# Substitutions at the interface between a nanobody and a Hymenobacter STAS/SEC14 domain-containing protein

Target, a STAS/SEC14 domain-containing protein from Hymenobacter: MLEDTKHYFSNAVGSVLYVPGSFVYLHWTGEPLRTAELRALYIHARNLLLRYKLRRILADHRAMPAAFAPADLGWLLSEWFPNMVEKIPQVRYAALPNQHPERRLHTDEVVQALRRYAEVAIFEDIAPATAWLKAE

Starting binder, a 119-residue nanobody (VHH): EVQLVESGGGVVQPGRSLRLSCAASGFTVSSGLMSWVRQAPGKGLEWIGDILYSGVIVYNPSLKSLVTISRDDSTNTLYLQMNSLRAEDTAIYYCAKALSGRRGSSYLWGKGTLVTVSS

Backbone model:
């Protein structure tokens, strides 16, 4: 359970929230993914990081309905992340993987690719993830 | 049993091209993230690029115009094509399989293959 979160952006597939002075929180509705809505979440998450000078992200993929399509994954890894870390150094990224183990196929490889750009860790629950995000 | 063996290195003149191979045994090259990394003399490791299960390839932006990564599942081999080689490309080139941990990463490394770009 997250305390003191503020809403920033939502669409059919997910929401971007933040804890002031702390971290951005991204999570999914479980509705089918479409490229425009998926990419909008990430664009707004980056804008939120820049606007409030945050460098910590909690990406909650527990309700994600499917893996990213290859084109969207390519965009995240080749465009979104590199462009974000160019402007926001020392990003810390905590991932909560899909709640269904059978949907976690290749999640670890995505996290490994992200480690080229950011400090990344995987957690099963919000509490340890937020503790890690806040730790010095 | 699990091994990665790079080959194709050697002495090559500037401006030429070279293709390195990474033969995998004990696992399938498409089973997860594979990487090319290099280490120039006296320098740290420099990431070249990754290829994911899906075939998505992510390159180091500074090297993207110079290299192409590919994978051949039928021969269980990862490739690195390098073009317009320069003296600063002299390095030991490694392929690696990512072994992702919850808090960090480790890799299964190949032995490396030396590329020397010299007149």
């Amino acid at each position: 359970m997250l305390e003191d979160t503020k809403h920033y952006f939502s669409n059919a597939v997910g929401s971007v929230l933040y804890v002031p002075g702390s971290f951005v929180y991204l999570h999914w509705t479980g509705e089918p993914l479409r490229t425009a809505e998926l990419r909008a979440l990430y664009i707004h998450a980056r804008n939120l990081l820049l606007r409030y000078k945050l460098r910590r992200i909690l990406a909650d993929h527990r309700a994600m309905p499917a893996a990213f399509a290859p084109a969207d994954l390519g965009w995240l890894l080749s465009e979104w992340f590199p462009n974000m870390v160019e402007k926001i150094p020392q990003v810390r990224y905590a991932a909560l993987p899909n709640q269904h183990p059978e949907r976690r196929l290749h999640t670890d490889e995505v996290v490994q690719a992200l480690r080229r750009y950011a400090e990344v860790a995987i957690f099963e629950d919000i509490a340890p993830a937020t503790a890690w995000l806040k730790a010095e | 049993e699990v091994q990665l063996v790079e080959s194709g290195g050697g002495v090559v003149q500037p401006g030429r091209s070279l293709r390195l191979s990474c033969a995998a045994s004990g696992f399938t090259v498409s089973s997860g993230l594979m990487s090319w990394v290099r280490q120039a003399p006296g320098k740290g490791l420099e990431w070249i690029g990754d290829i994911l299960y899906s075939g998505v390839i992510v390159y180091n932006p500074s090297l993207k115009s110079l290299v192409t990564i590919s994978r051949d599942d039928s021969t269980n081999t990862l490739y690195l094509q390098m073009n317009s080689l320069r003296a600063e490309d002299t390095a030991i080139y490694y392929c690696a399989k990512a072994l992702s941990g919850r808090r960090g990463s480790s890799y299964l490394w190949g032995k490396g293959t030396l590329v020397t770009v010299s007149s």

The site comprised a largely nonpolar helical patch of the target (P70, L73, L77), a more polar helical surface from L105 to Y117, and a strand from V120 to F123. The polar surface presented acidic D108 and E109, neutral Q112, and basic R115 and R116. The binder approached mainly through its three variable loops, CDR1, CDR2 and CDR3.

Residues are numbered sequentially along each chain, without an antibody numbering scheme. All structures and outcomes here came from prediction, and none was measured. Each variant was built on, and compared with, the best design so far.

## The surroundings of target R116 and the strand

The first variant combined L33Y, D50W and R102I. Binder L33 had rested against target E109, Q112 and A113, D50 had formed a salt bridge with target R116, and R102 had engaged target R115, I122 and E124. Computed binding went down sharply. The complex could not be modelled reliably, but crowding by two aromatic rings and the loss of charge pairs were plausible causes.

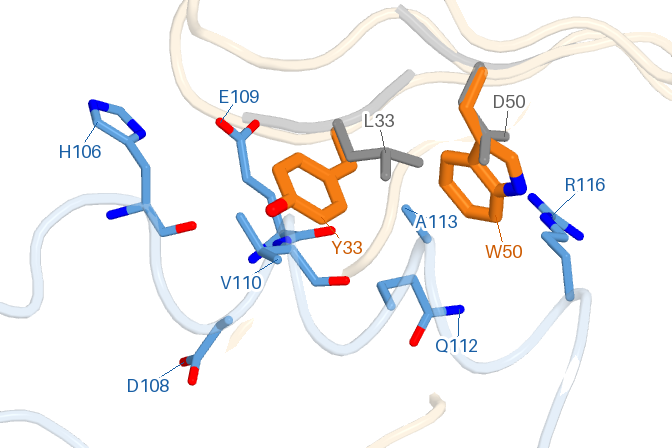
Binder L33Y and D50W near target E109, Q112, A113 and R116, with old side chains gray, new ones orange and target residues blue. Dashes in these pictures mark polar contacts in a single prediction; the text counts only contacts that most of the models share.

I57H, A98S and R102V came next. Binder I57 had grazed target S78, A98 had lain against target Q112, and R102 had reached the target strand. The calculation disfavored this variant. H57 made a backbone hydrogen bond to target S78 and S98 bonded to target Q112, but V102 had no lasting partner, and binder L33 and L52 lost some packing. The new bonds apparently did not cover these losses.

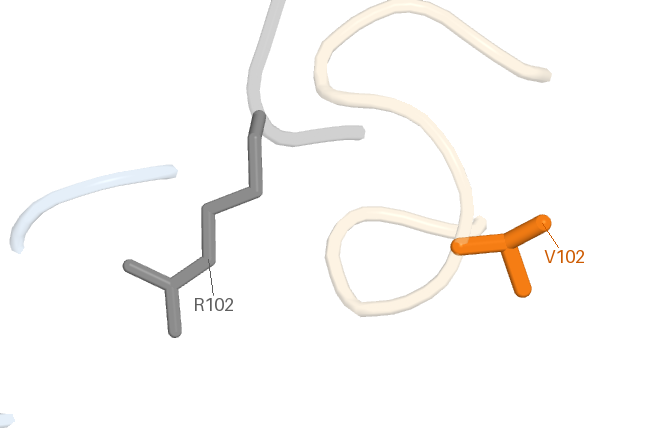
Binder R102V, with no target residue near enough to be drawn.

D50W and G101W replaced the binder's partner for target R116 and a glycine whose backbone had bonded to target R115. The pair was computed to be strongly unfavorable. No dependable binding arrangement emerged, and either tryptophan may have been too large for its place.

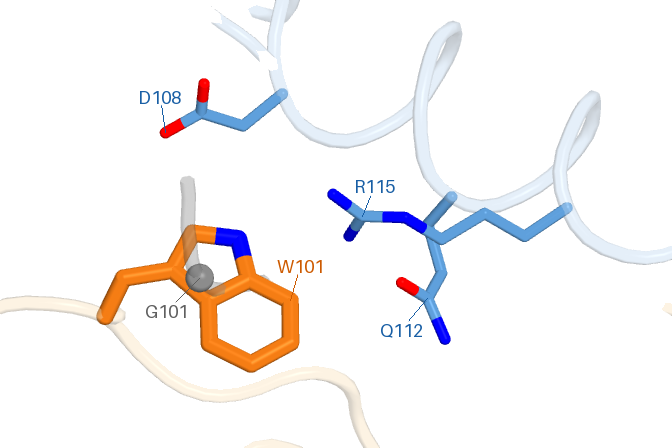
Binder G101W beside target D108, Q112 and R115.

D50E, S100N and R103T altered binder residues that had contacted target R116, D108 and F123, respectively. Computed binding went down. E50 kept the salt bridge, N100 added a hydrogen bond to target R115, and T103 met target A121. However, binder S35 lost its bond to target R116, and binder R102 its bridge to target E124. The longer acid may have disturbed the geometry around target R116, although its effect was not isolated.

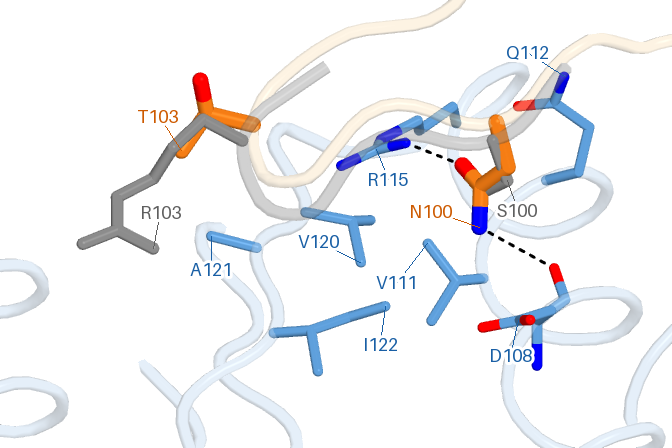
Binder S100N and R103T among target D108, Q112, R115 and A121.

R103V was paired with Y107W. Binder R103 had leaned on target F123, while Y107 had hydrogen-bonded to target Q112 and R116. The result was computed to be unfavorable. Both new side chains made only marginal contact, and binder L33 and A98 lost their packing against target Q112, suggesting a looser interface.

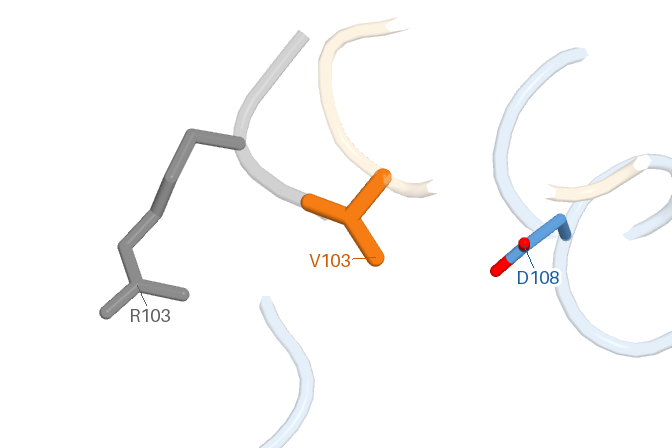
Binder R103V near target D108.

D50L, R103Y and Y107T changed those same CDR3 positions together with the aspartate facing target R116. The calculation strongly disfavored the combination and gave no trustworthy structure. Leaving that arginine without two of its polar partners was a likely cost. The starting sequence remained the best design so far.

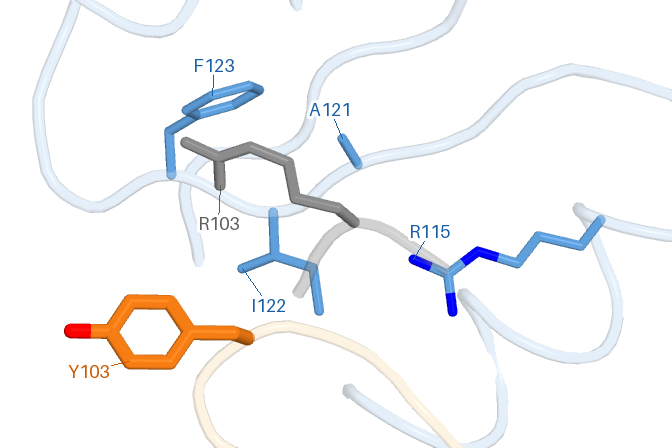
Binder R103Y beside target R115, A121, I122 and F123.

## The helical face from target L105 to R115

Y53R and Y107D replaced two binder tyrosines. Y53 had touched target H106 and bonded through its backbone to target E109, while Y107 had bonded to target Q112 and R116. Computed binding went up, and both substitutions were carried forward. R53 kept the backbone bond and lay along target L105 and E109, and D107 formed a salt bridge with target R115. Placing each new charge near an opposite one probably outweighed the hydrogen bonds lost at binder S100 and G101.

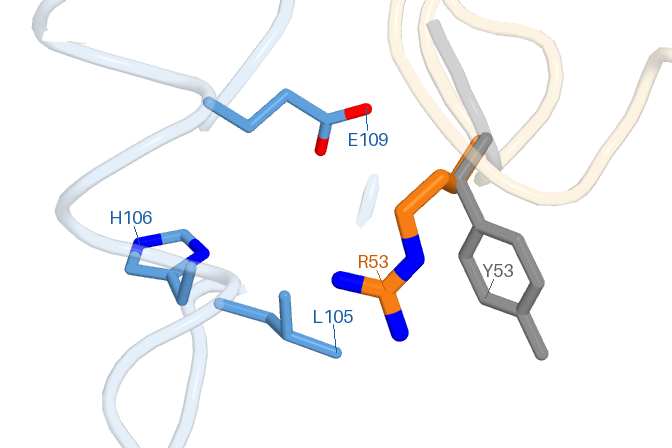
Binder Y53R with target L105, H106 and E109.

On this background, L33R and R102E changed the leucine lying against target E109, Q112 and A113 and the arginine paired with target E124. Computed binding fell steeply, and the binder could not be placed with confidence. A long, charged side chain may have fitted poorly at position 33, and target E124 may have repelled the new glutamate.

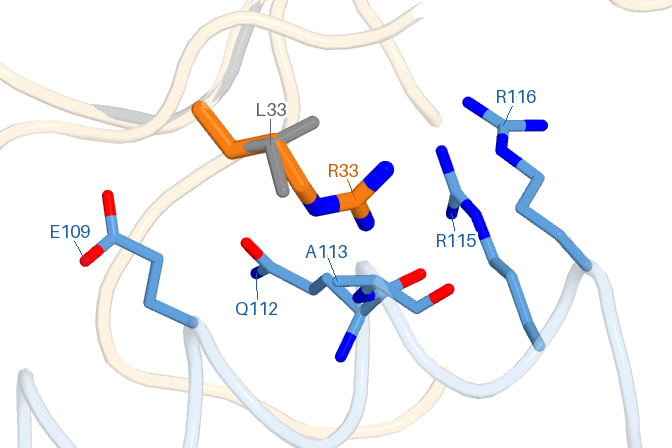
Binder L33R among target E109, Q112, A113, R115 and R116.

G101Q accompanied D107Q. Binder G101 had lightly brushed target V111, Q112 and I122, and D107 had paired with target R115. This variant was strongly disfavored by the calculation. The binder shifted, Q101 found no stable contact, and Q107 only skimmed target Q112. Losing the salt bridge probably contributed, as may the loss of glycine's flexibility.

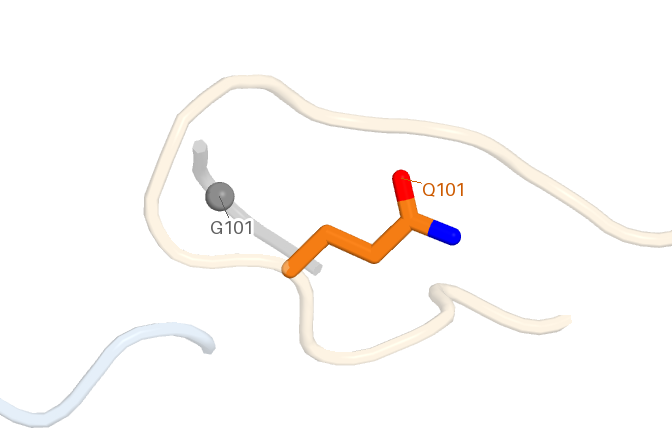
Binder G101Q, with no target residue within drawing distance.

T28A, S100E and D107Y were introduced together. Binder T28 had lacked a regular partner, S100 had grazed target Q112, and D107 had held target R115. Computed binding went down. A28 remained uninvolved, Y107 scarcely reached target R116, and E100 met target L105 but sat near acidic target D108. Repulsion there and the missing salt bridge were both plausible penalties.

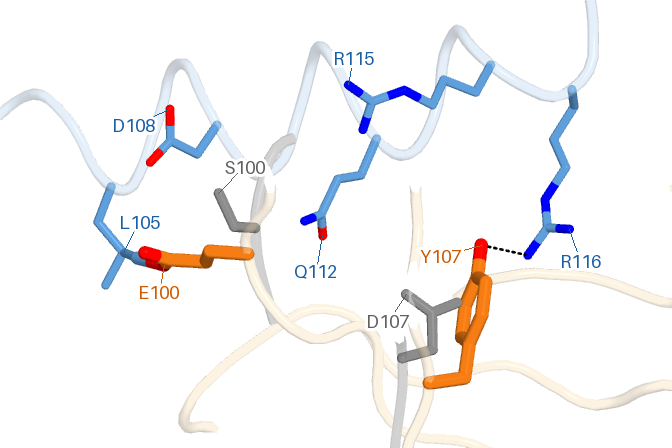
Binder S100E and D107Y with target L105, D108, Q112, R115 and R116.

## CDR3 and its neighbours around target Q112

R102Y was combined with S105P. Binder R102 had bridged to target E124 while lying near the like charge of target R104, and S105 had made no persistent contact. The calculation favored the pair, which became the best design so far. P105 settled against target Q112 and R115, Y102 lightly touched target I122, and binder S100 bonded to target D108. Proline may have stiffened the loop while adding contact, and removing the arginine may have eased repulsion.

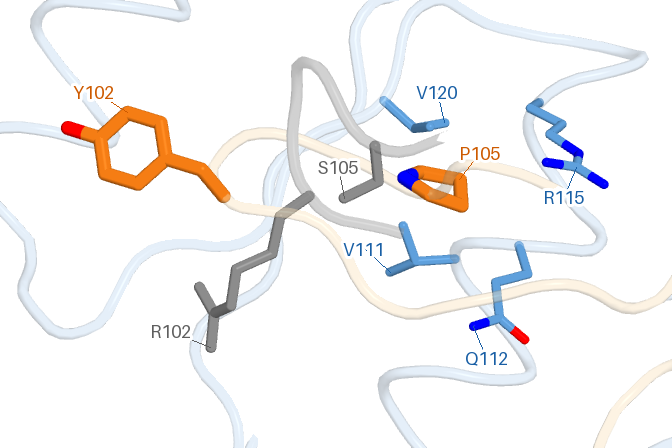
Binder R102Y and S105P with target V111, Q112, R115 and V120.

R53Y and D107Y restored two original tyrosines. Binder R53 had by then formed salt bridges with target E102 and E109, and D107 with target R115. Computed binding dropped sharply. The binder moved, with Y53 returning to target H106 and Y107 only brushing target Q112 and R116. This supported the value of the two charged residues without separating their contributions.

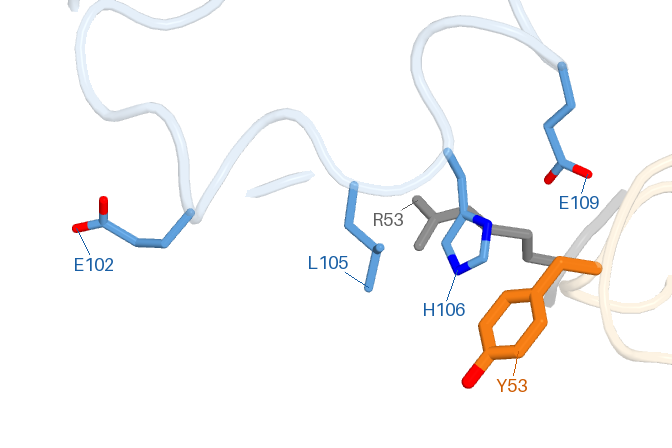
Binder R53Y with target E102, L105, H106 and E109.

L33Y and S106T altered the binder leucine seated on target E109, Q112 and A113 and a serine in slight contact with target R115. The variant was computed to be highly unfavorable, and its placement was uncertain. As with the earlier replacements of L33, excess bulk was a possible cause, though an effect of S106T could not be excluded.

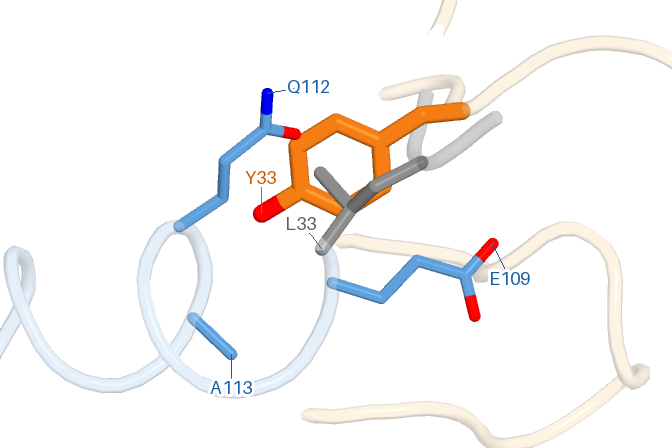
Binder L33Y beside target E109, Q112 and A113.

Y102L and D107A replaced a binder tyrosine that had grazed target I122 and the aspartate paired with target R115. Computed binding went down by a wide margin. No reliable model showed the new contacts, but alanine's inability to form the salt bridge offered a likely explanation.

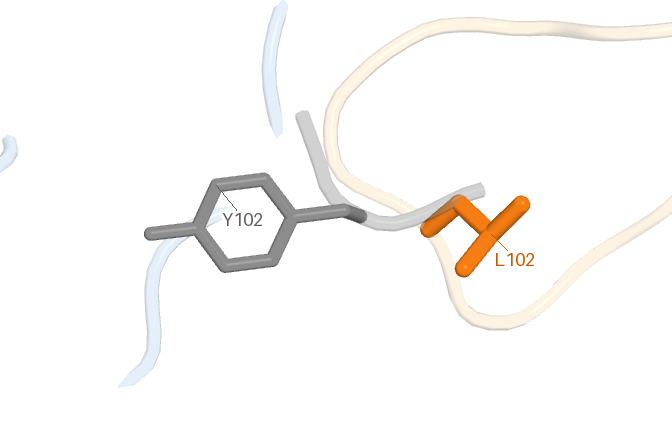
Binder Y102L, with no target residue close enough to appear.

## The flanks of the site and the contact with target R115

Another variant carried T28A, S100F and G104T. Binder S100 had hydrogen-bonded to target D108, whereas T28 and G104 had made no sustained contact. Computed binding went up, and all three were kept. F100 spread across target L105, D108, E109 and Q112, and T104 met target A121. Binder W47 gained contact with target Y117, and binder R103 gained a backbone-to-backbone bond with target I122. The ring probably covered the leucine and the carbon portions of the polar side chains, while T104 may have helped align the loop with the strand. A28 still had no partner.

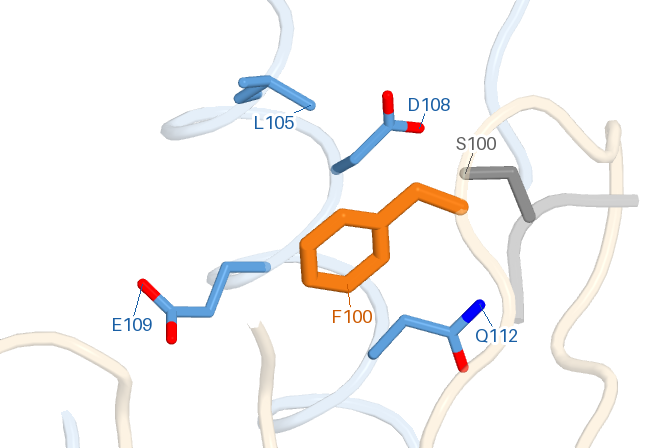
Binder S100F with target L105, D108, E109 and Q112.

G101N and D107Y changed a binder glycine at the edge of target D108 and the partner of target R115. The calculation strongly disfavored them. N101 and Y107 made only glancing contacts, and binder L33, L52 and R53 each lost some packing. The broken charge pair again seemed a likely contributor.

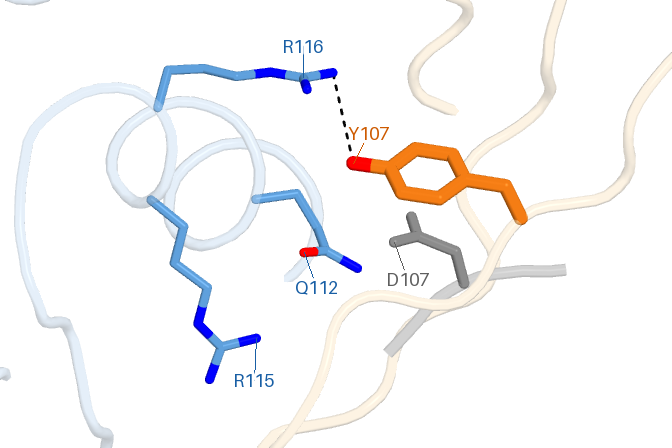
Binder D107Y near target Q112, R115 and R116.

G32Y was tested with V58Q. Binder G32 had just reached target E109, and V58 had rested on target L77. The pair was computed to be very unfavorable, and no convincing complex was obtained. Tyrosine may have crowded CDR1, or polar glutamine may have suited the nonpolar patch poorly.

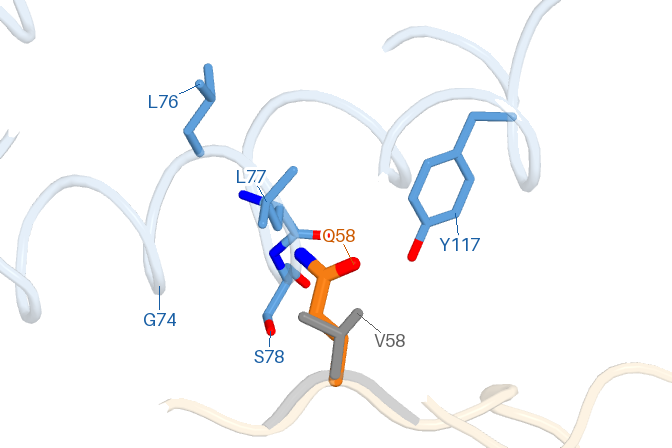
Binder V58Q among target G74, L76, L77, S78 and Y117.

## The interface as a whole

The best design overall carried T28A, Y53R, S100F, R102Y, G104T, S105P and Y107D. Its computed binding was far above that of the start, and its interface was predicted with confidence.

Final sequence: EVQLVESGGGVVQPGRSLRLSCAASGFAVSSGLMSWVRQAPGKGLEWIGDILRSGVIVYNPSLKSLVTISRDDSTNTLYLQMNSLRAEDTAIYYCAKALFGYRTPSDLWGKGTLVTVSS

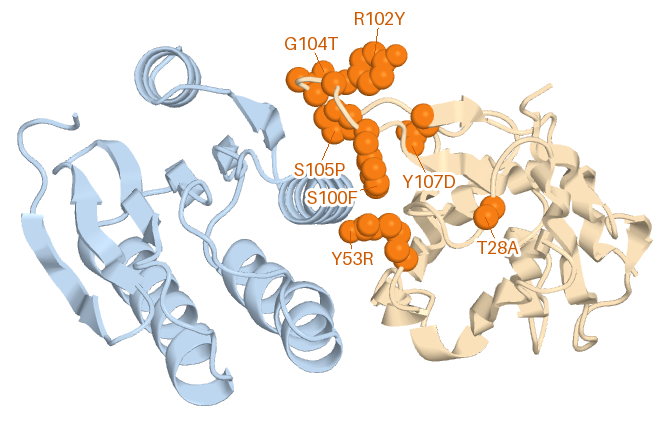
The whole final complex, with the target pale blue, the binder pale orange and side chains that differ from the start as orange spheres.

The predictions favored a binder that matched the target's charges, with D50 facing target R116, D107 facing target R115, and R53 facing target E109. They also favored nonpolar cover around these pairs, from binder L33, F100 and P105 around target Q112, W47 against target R116 and Y117, and L52, V56 and V58 on the nonpolar patch. Binder R103 and T104 held the target strand through a backbone bond and packing.

The calculation disfavored every variant that replaced binder D50, even with glutamate, or that removed D107, enlarged L33 or G101, or replaced R103. Variants that put an acid beside target D108 or a polar side chain against target L77 were also disfavored. Because substitutions always came in groups, these position-by-position preferences remained inferences.